The site on this DUF2442 domain-containing protein from Eubacteriales posed a problem of mixed chemistry. A largely nonpolar helical face with an aspartate on it lay beside strands bearing histidines and a glutamine, so a binder had to cover greasy side chains while accommodating polar ones. All structures and binding effects described here were inferred by computation, and none was observed experimentally.

Target sequence: MFYKVKEVQPLPAYHLLIRFVTGEYKQYHVAPLFEKWDIFKTLSSVKGLFEQVKVDAGGYGISWNDDIDLSCNELWENGTPIEPATADDLRTMQAACEEYAQSETVNHNGIN

Starting nanobody, numbered sequentially along the chain: EVQLVESGGGLVQAGGSLRLSCVASGIDLSDSLVAWYRQPPGNERDWVATIYDGITYYADSVKGRFTVSRDNAKNTLYLQMNSLEPEDTATYYCWDLDNNIWGQGTLVTVSS

Backbone model:
Amino acid sequence: MFYKVKEVQPLPAYHLLIRFVTGEYKQYHVAPLFEKWDIFKTLSSVKGLFEQVKVDAGGYGISWNDDIDLSCNELWENGTPIEPATADDLRTMQAACEEYAQSETVNHNGIN
Amino acid sequence: EVQLVESGGGLVQAGGSLRLSCVASGIDLSDSLVAWYRQPPGNERDWVATIYDGITYYADSVKGRFTVSRDNAKNTLYLQMNSLEPEDTATYYCWDLDNNIWGQGTLVTVSS
């Protein structure tokens, strides 16, 4: 049985927001995998790679590149369920965090 | 037992300040994405601020007035609220995204 993925969105701190084809939302924390699989450490060492995650054809998984992926059933079995209203709050938070990070790199004038 | 306990709420006049605390037990906040949310009376929860790895993000409505910080030695999240307005009246919650755990909330009432 395959719990197919419809959408994936990167969140701060190596978290993912996953929407399944059946309508459920889950969050999945990828960072614990860094200690389990060396290839996943590339997500933290290569700037911008984590944010490039995409849903695989047919929804059978998600991929960052040809070498780093997770199956849809891994995300389903080990993700933490969240409510749709919370998913909307997470999208708003992620958008604000991404905008802040871009502003900091371009317009940072800090003397601190 | 895993729990988050907020404190520091109360009645304050507009223009005043309050500092909220969120103490975690049974979990370690240092590796989690942790946030403050608030729920105005009769309304839905709104995102306020997020902290991860020393990086902080704020909703537009509180930017410049509120400061989130974390004391890892005390396993405690703080929200410093300055220049309070009546529109800041709400129950304030801390939330650990990784464990999907909310505190019970602390009420802040700002009178004009």

Each mutant was made from the best design so far, the incumbent, and compared with it. Substitutions always refer to the binder.

N100Q, in CDR3, was predicted to weaken binding. The binder's Asn100 had rested against target Thr80 and hydrogen-bonded to the backbone of Pro81. Glutamine carries the same amide one carbon farther out, which may have spoiled that geometry, but the mutant could not be placed reliably.

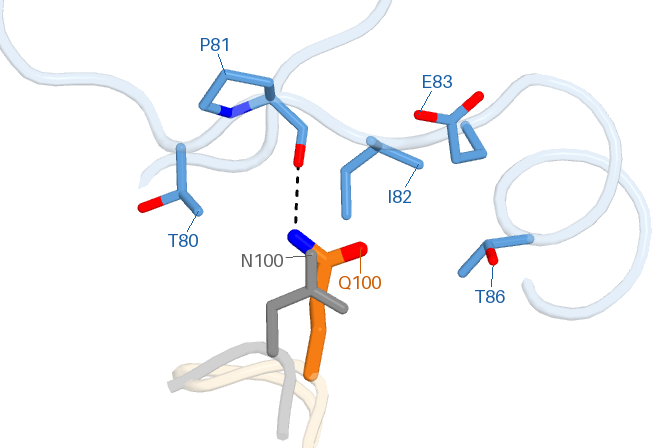
N100Q near target Thr80, Pro81 and Ile82, with the old side chain in gray, the new one in orange and target residues in blue. The close-ups each come from a single predicted structure, whose polar contacts are dashed; the text goes by what most predictions agree on, which may be fewer bonds.

Y57F/D98R was a poorer predicted binder. Tyr57 in CDR2 had contacted target Cys97, while Asp98 in CDR3 had hydrogen-bonded to target His15 and His29. Arginine cannot accept hydrogen bonds as a carboxylate does, a plausible cost, though the docking was uncertain and neither substitution was tested alone.

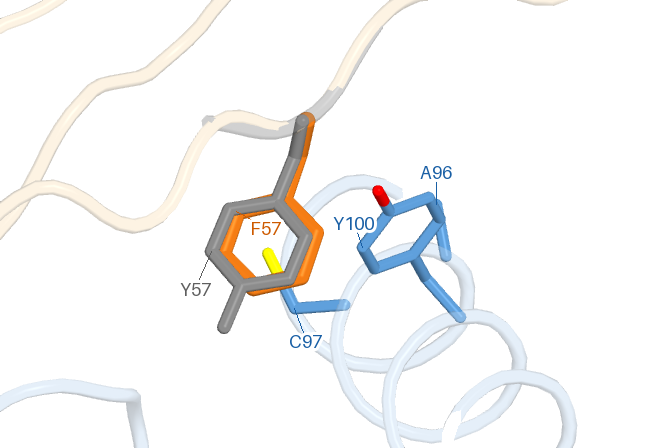
Y57F near target Ala96, Cys97 and Tyr100, with the mutant superposed on the earlier pose.

Y57K/N100D was predicted to destabilize the complex. It put charges in place of the ring against target Cys97 and the amide bonded to target Pro81. Aspartate cannot donate a hydrogen bond to a backbone carbonyl, but no dependable model emerged to show which change mattered.

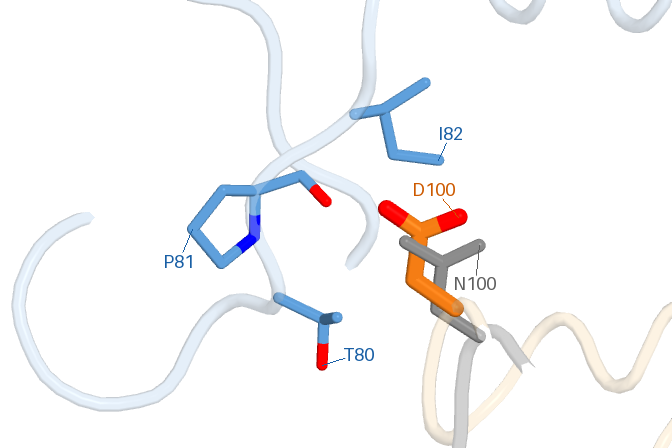
N100D beside target Thr80, Pro81 and Ile82.

T50Y, in CDR2, was predicted to strengthen binding and became the incumbent. Thr50 had reached only target Met93, whereas tyrosine spanned Pro12, Met93 and Cys97. The broad ring probably buried more of this nonpolar patch, bridging strand and helix and outweighing the binder's loss of the contact between Tyr57 and Cys97.

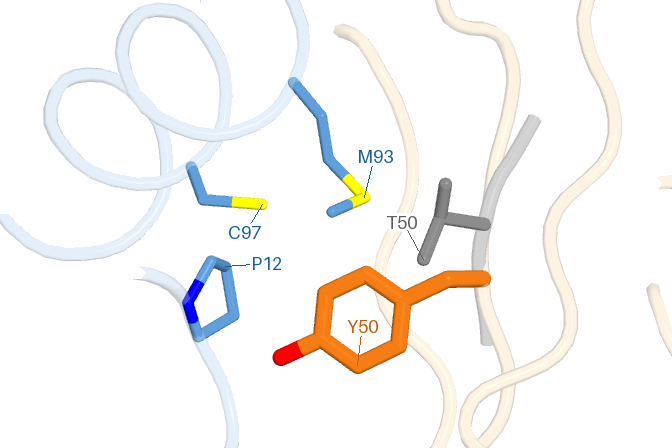
T50Y among target Pro12, Met93 and Cys97.

G54D left predicted binding essentially unchanged and was not kept. Neither glycine nor aspartate at this CDR2 position touched the target consistently. Elsewhere, the binder's Tyr57 regained target Cys97, and its Leu33 lost target Met93.

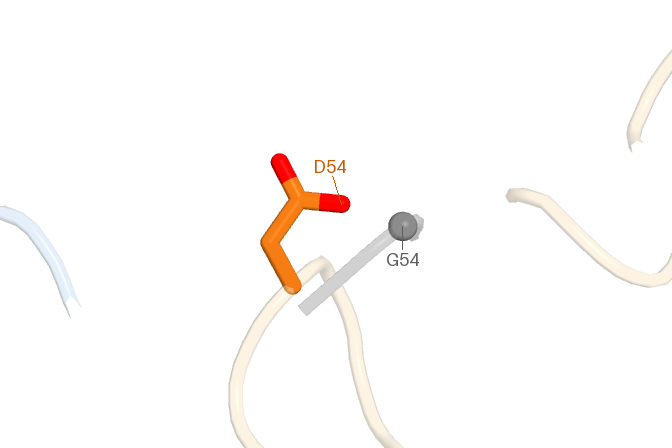
G54D, with no target residue close enough to be drawn.

With Y50N, binding was predicted to weaken greatly. A short, polar amide replaced the ring lying across target Pro12, Met93 and Cys97, and the binder no longer had a well-defined placement. Asparagine presumably could not cover that patch.

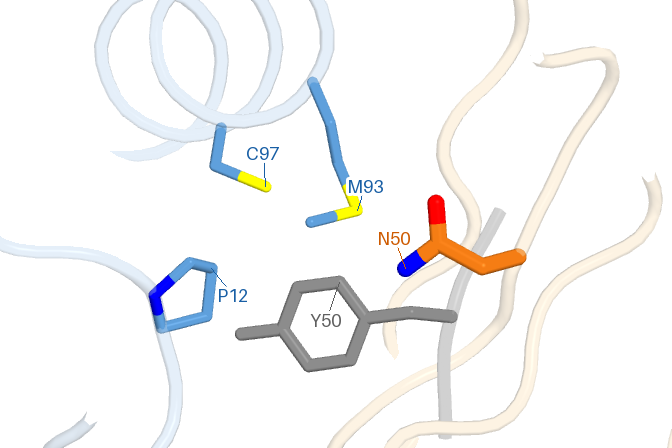
Y50N with target Pro12, Met93 and Cys97.

Y57E/N100A was a better predicted binder, and both substitutions were carried forward. In the incumbent, Tyr57 had leaned on target Tyr100, which glutamate only grazed. Alanine gave up the binder's Asn100 hydrogen bond to target Pro81 and most of its contact with Ile82. These losses did not explain the improvement, but the binder's Leu97 gained target Leu11, and framework Trp102 formed a hydrogen bond to target Thr86. The nanobody may have settled more favorably, although this pair could not show which substitution was responsible.

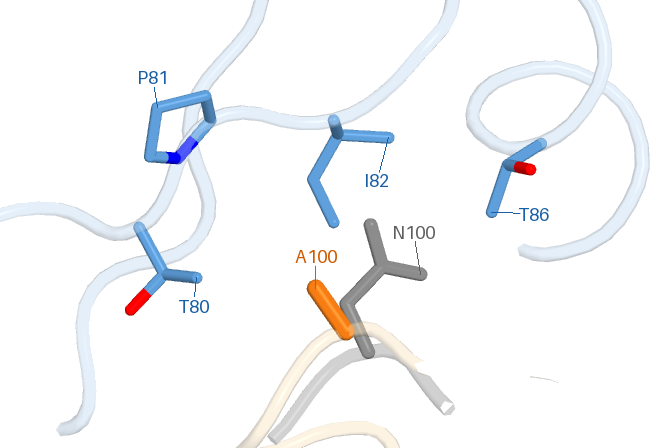
N100A near target Thr80, Pro81, Ile82 and Thr86.

Y52R/W95F was predicted to destabilize the complex severely. Tyr52 in CDR2 had contacted target Ala13 and His29, and Trp95 in CDR3 had covered target Ile82, Thr86 and Leu90. Either trading the first ring for a flexible cation or shrinking the second could have cost packing, and the model was too uncertain to distinguish them.

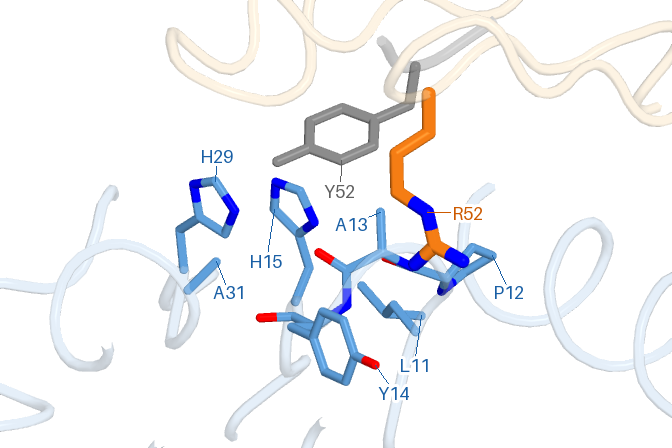
Y52R near target Ala13, His15 and His29, with the mutant superposed on the earlier pose.

L33V/E57M made a much poorer predicted binder. Leu33 in CDR1 had reached target Pro12, His15 and Met93, and the shorter valine kept only Pro12. Met57 picked up target Ala96 and Cys97, and the binder's Tyr52 gained Pro12. In the framework, however, Arg45 lost its salt bridge to target Asp89, Trp47 lost Ala96, and Tyr37 moved its hydrogen bond from the backbone of Asp89 to the side chain. Added nonpolar contact at position 57 thus came with losses elsewhere, for which either substitution could have been responsible.

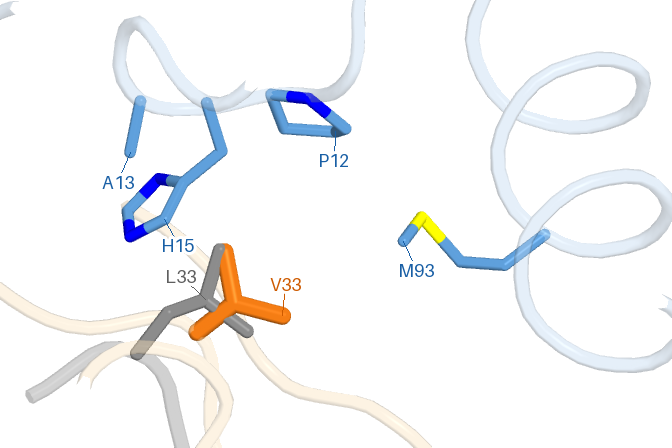
L33V with target Pro12, Ala13, His15 and Met93.

L97M, in CDR3, was predicted to stabilize the complex and became the incumbent. Leucine had lain against target Leu11, His15, Gln27 and Leu90. Methionine kept Leu11 and His15, reached Met93 instead of Leu90, and made a backbone hydrogen bond to Gln27. Its longer, unbranched chain may have fitted better between strand and helix. The binder's Leu33 and Arg45 also gained packing against target Ala13 and Asp89, respectively, while its Tyr52, Trp95 and Asp98 each shed a contact.

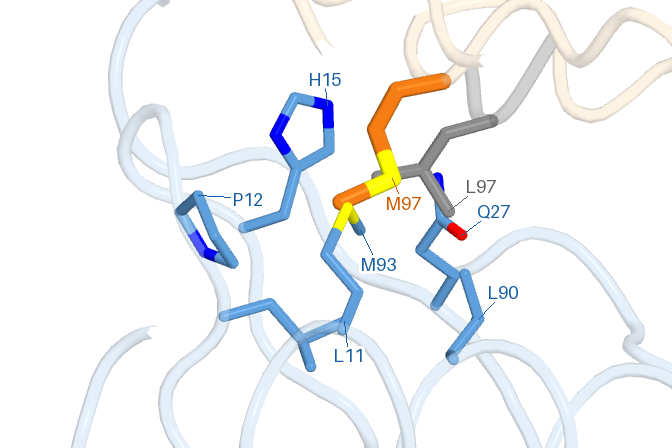
L97M among target Leu11, His15, Gln27, Leu90 and Met93.

E57Y, a return to the starting residue, was predicted to weaken binding sharply. Glutamate had only brushed target Tyr100, whereas tyrosine engaged target Cys97 and the binder shifted. Its Met97 and Asp98 gained contacts, but Leu33 lost target Ala13, Tyr37 lost its hydrogen bond to the Asp89 backbone, and Arg45 no longer packed against Asp89. This single change showed that Glu57 was preferred in this background, perhaps because a ring here drew the nanobody out of a better orientation.

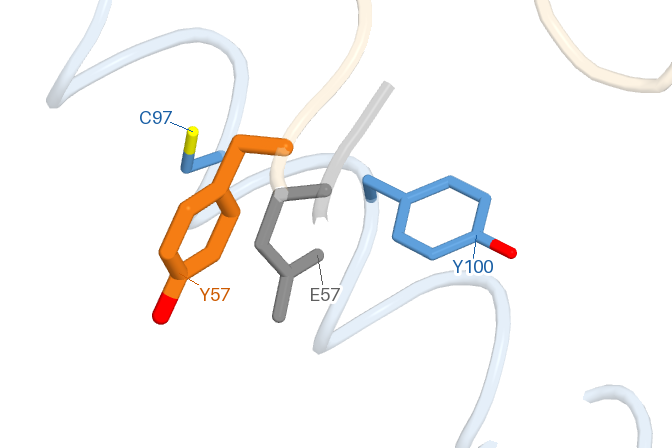
E57Y near target Cys97 and Tyr100.

For L33T, the prediction was a large loss of complex stability. Leucine had nestled against target Pro12 and Ala13, and the threonine mutant could not be docked with confidence. A shorter side chain bearing a hydroxyl was probably a poor match for those nonpolar residues.

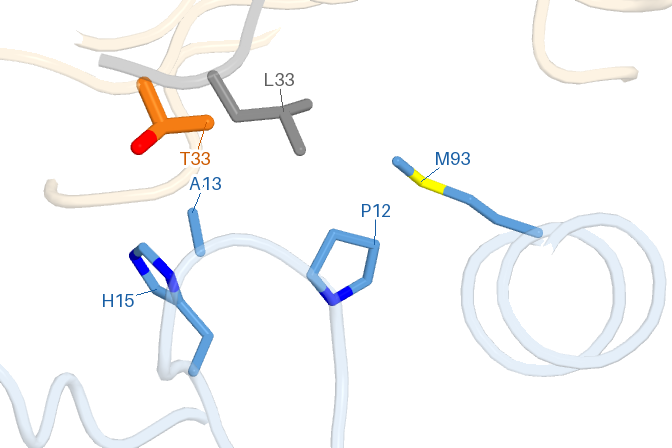
L33T with target Pro12, Ala13, His15 and Met93.

Y50E was a far poorer predicted binder. Glutamate held none of the tyrosine's contacts with target Pro12, Met93 and Cys97, and the nanobody moved. Its Leu33, Arg45 and Trp47 lost packing against target Pro12, Asp89 and Ala96, respectively. Burying a charge on this patch would be costly, and the wider losses suggested that the ring had helped hold its neighbors in place.

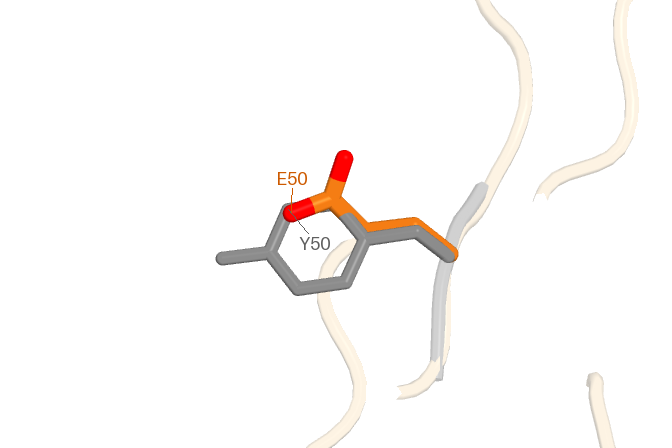
Y50E, with the old binder superposed on the new pose and no target residue close enough to be drawn.

L33A was predicted to weaken binding substantially. Where leucine had pressed against target Pro12 and Ala13, alanine only skimmed Ala13 and His15. The binder's Tyr50 also lost target Met93, and its Met97 lost Leu11. Since alanine is itself nonpolar, position 33 appeared to need reach as well as hydrophobicity.

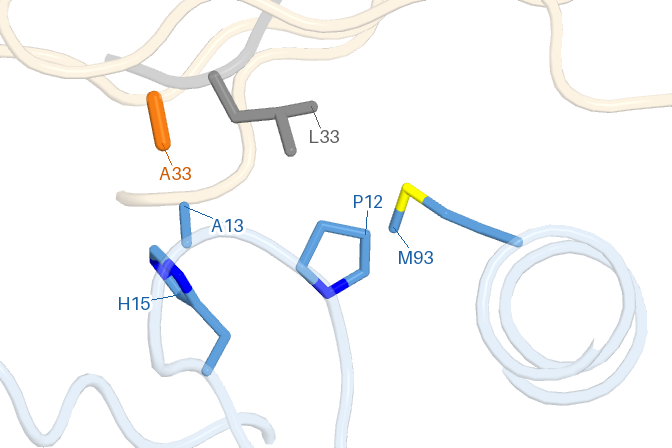
L33A with target Pro12, Ala13, His15 and Met93.

Y50N/Y52R was predicted to destabilize the complex markedly. Asn50 made only glancing contact with target Pro12, Met93 and Gln94, while Arg52 kept the tyrosine's contact with target Ala13. The binder's Tyr37 gained Met93. Y50N alone had been very damaging in an earlier background, so it could have accounted for this result without any harm from the arginine.

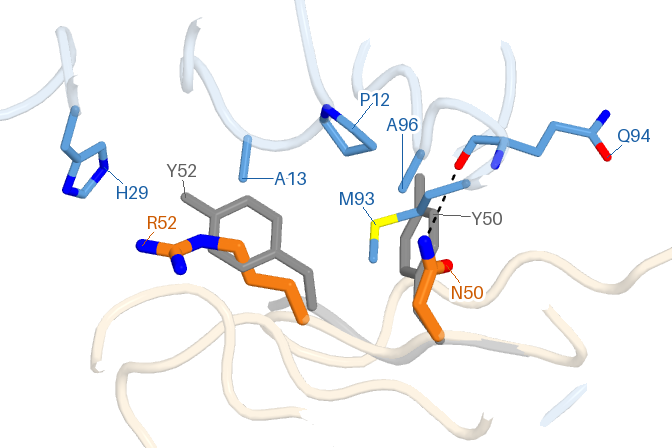
Y50N/Y52R near target Pro12, Ala13, Met93 and Gln94, with the old binder superposed on the new pose.

Y52W was predicted to bind about as well as the incumbent, which was retained. Tryptophan kept the tyrosine's contact with target Ala13 and added Tyr14. This loop seemed to have room for a larger ring without rewarding it.

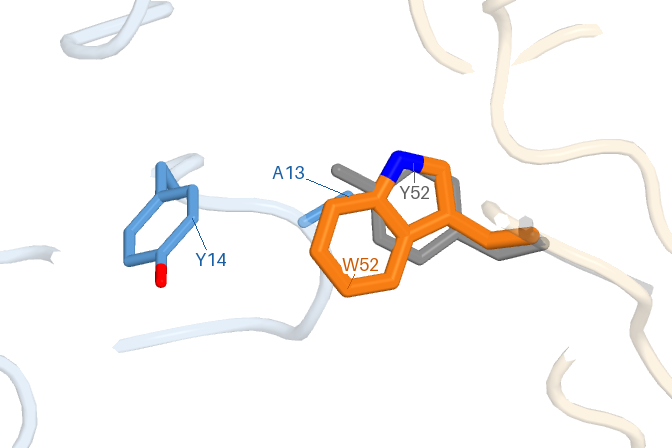
Y52W beside target Ala13 and Tyr14.

The best design overall carried T50Y/Y57E/L97M/N100A. It was a far better predicted binder than the starting nanobody, although confidence in its modelled interface was only moderate.

Final sequence: EVQLVESGGGLVQAGGSLRLSCVASGIDLSDSLVAWYRQPPGNERDWVAYIYDGITEYADSVKGRFTVSRDNAKNTLYLQMNSLEPEDTATYYCWDMDNAIWGQGTLVTVSS

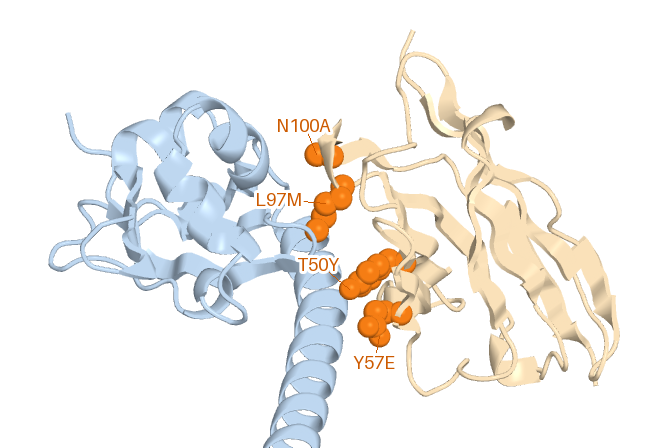
The whole final complex, with the target in pale blue, the binder in pale orange and side chains that differ from the start as orange spheres.

The predictions favored sizable, mostly nonpolar side chains across the target's strands and helix. On the binder, that meant tyrosine at position 50 over target Pro12, Met93 and Cys97, leucine at 33 against Pro12 and Ala13, and methionine at 97 among Leu11, His15 and Met93. Either tyrosine or tryptophan served at 52. Glutamate was favored over tyrosine at 57 despite making little contact, and alanine at 100 was accepted only as part of a pair.

The binder's Trp95 against target Thr86 and Leu90, and its Asp98 hydrogen-bonded to His15, completed the CDR3 contacts, though neither was varied alone. The unaltered framework also carried part of the modelled interface, with Tyr37 and Arg45 at target Asp89, Trp47 along Thr92, Met93 and Ala96, and Trp102 at Thr86. The predictions argued against small or charged polar residues at 50, shorter side chains at 33, and added contact at 57 that came at the expense of the framework's hold on Asp89.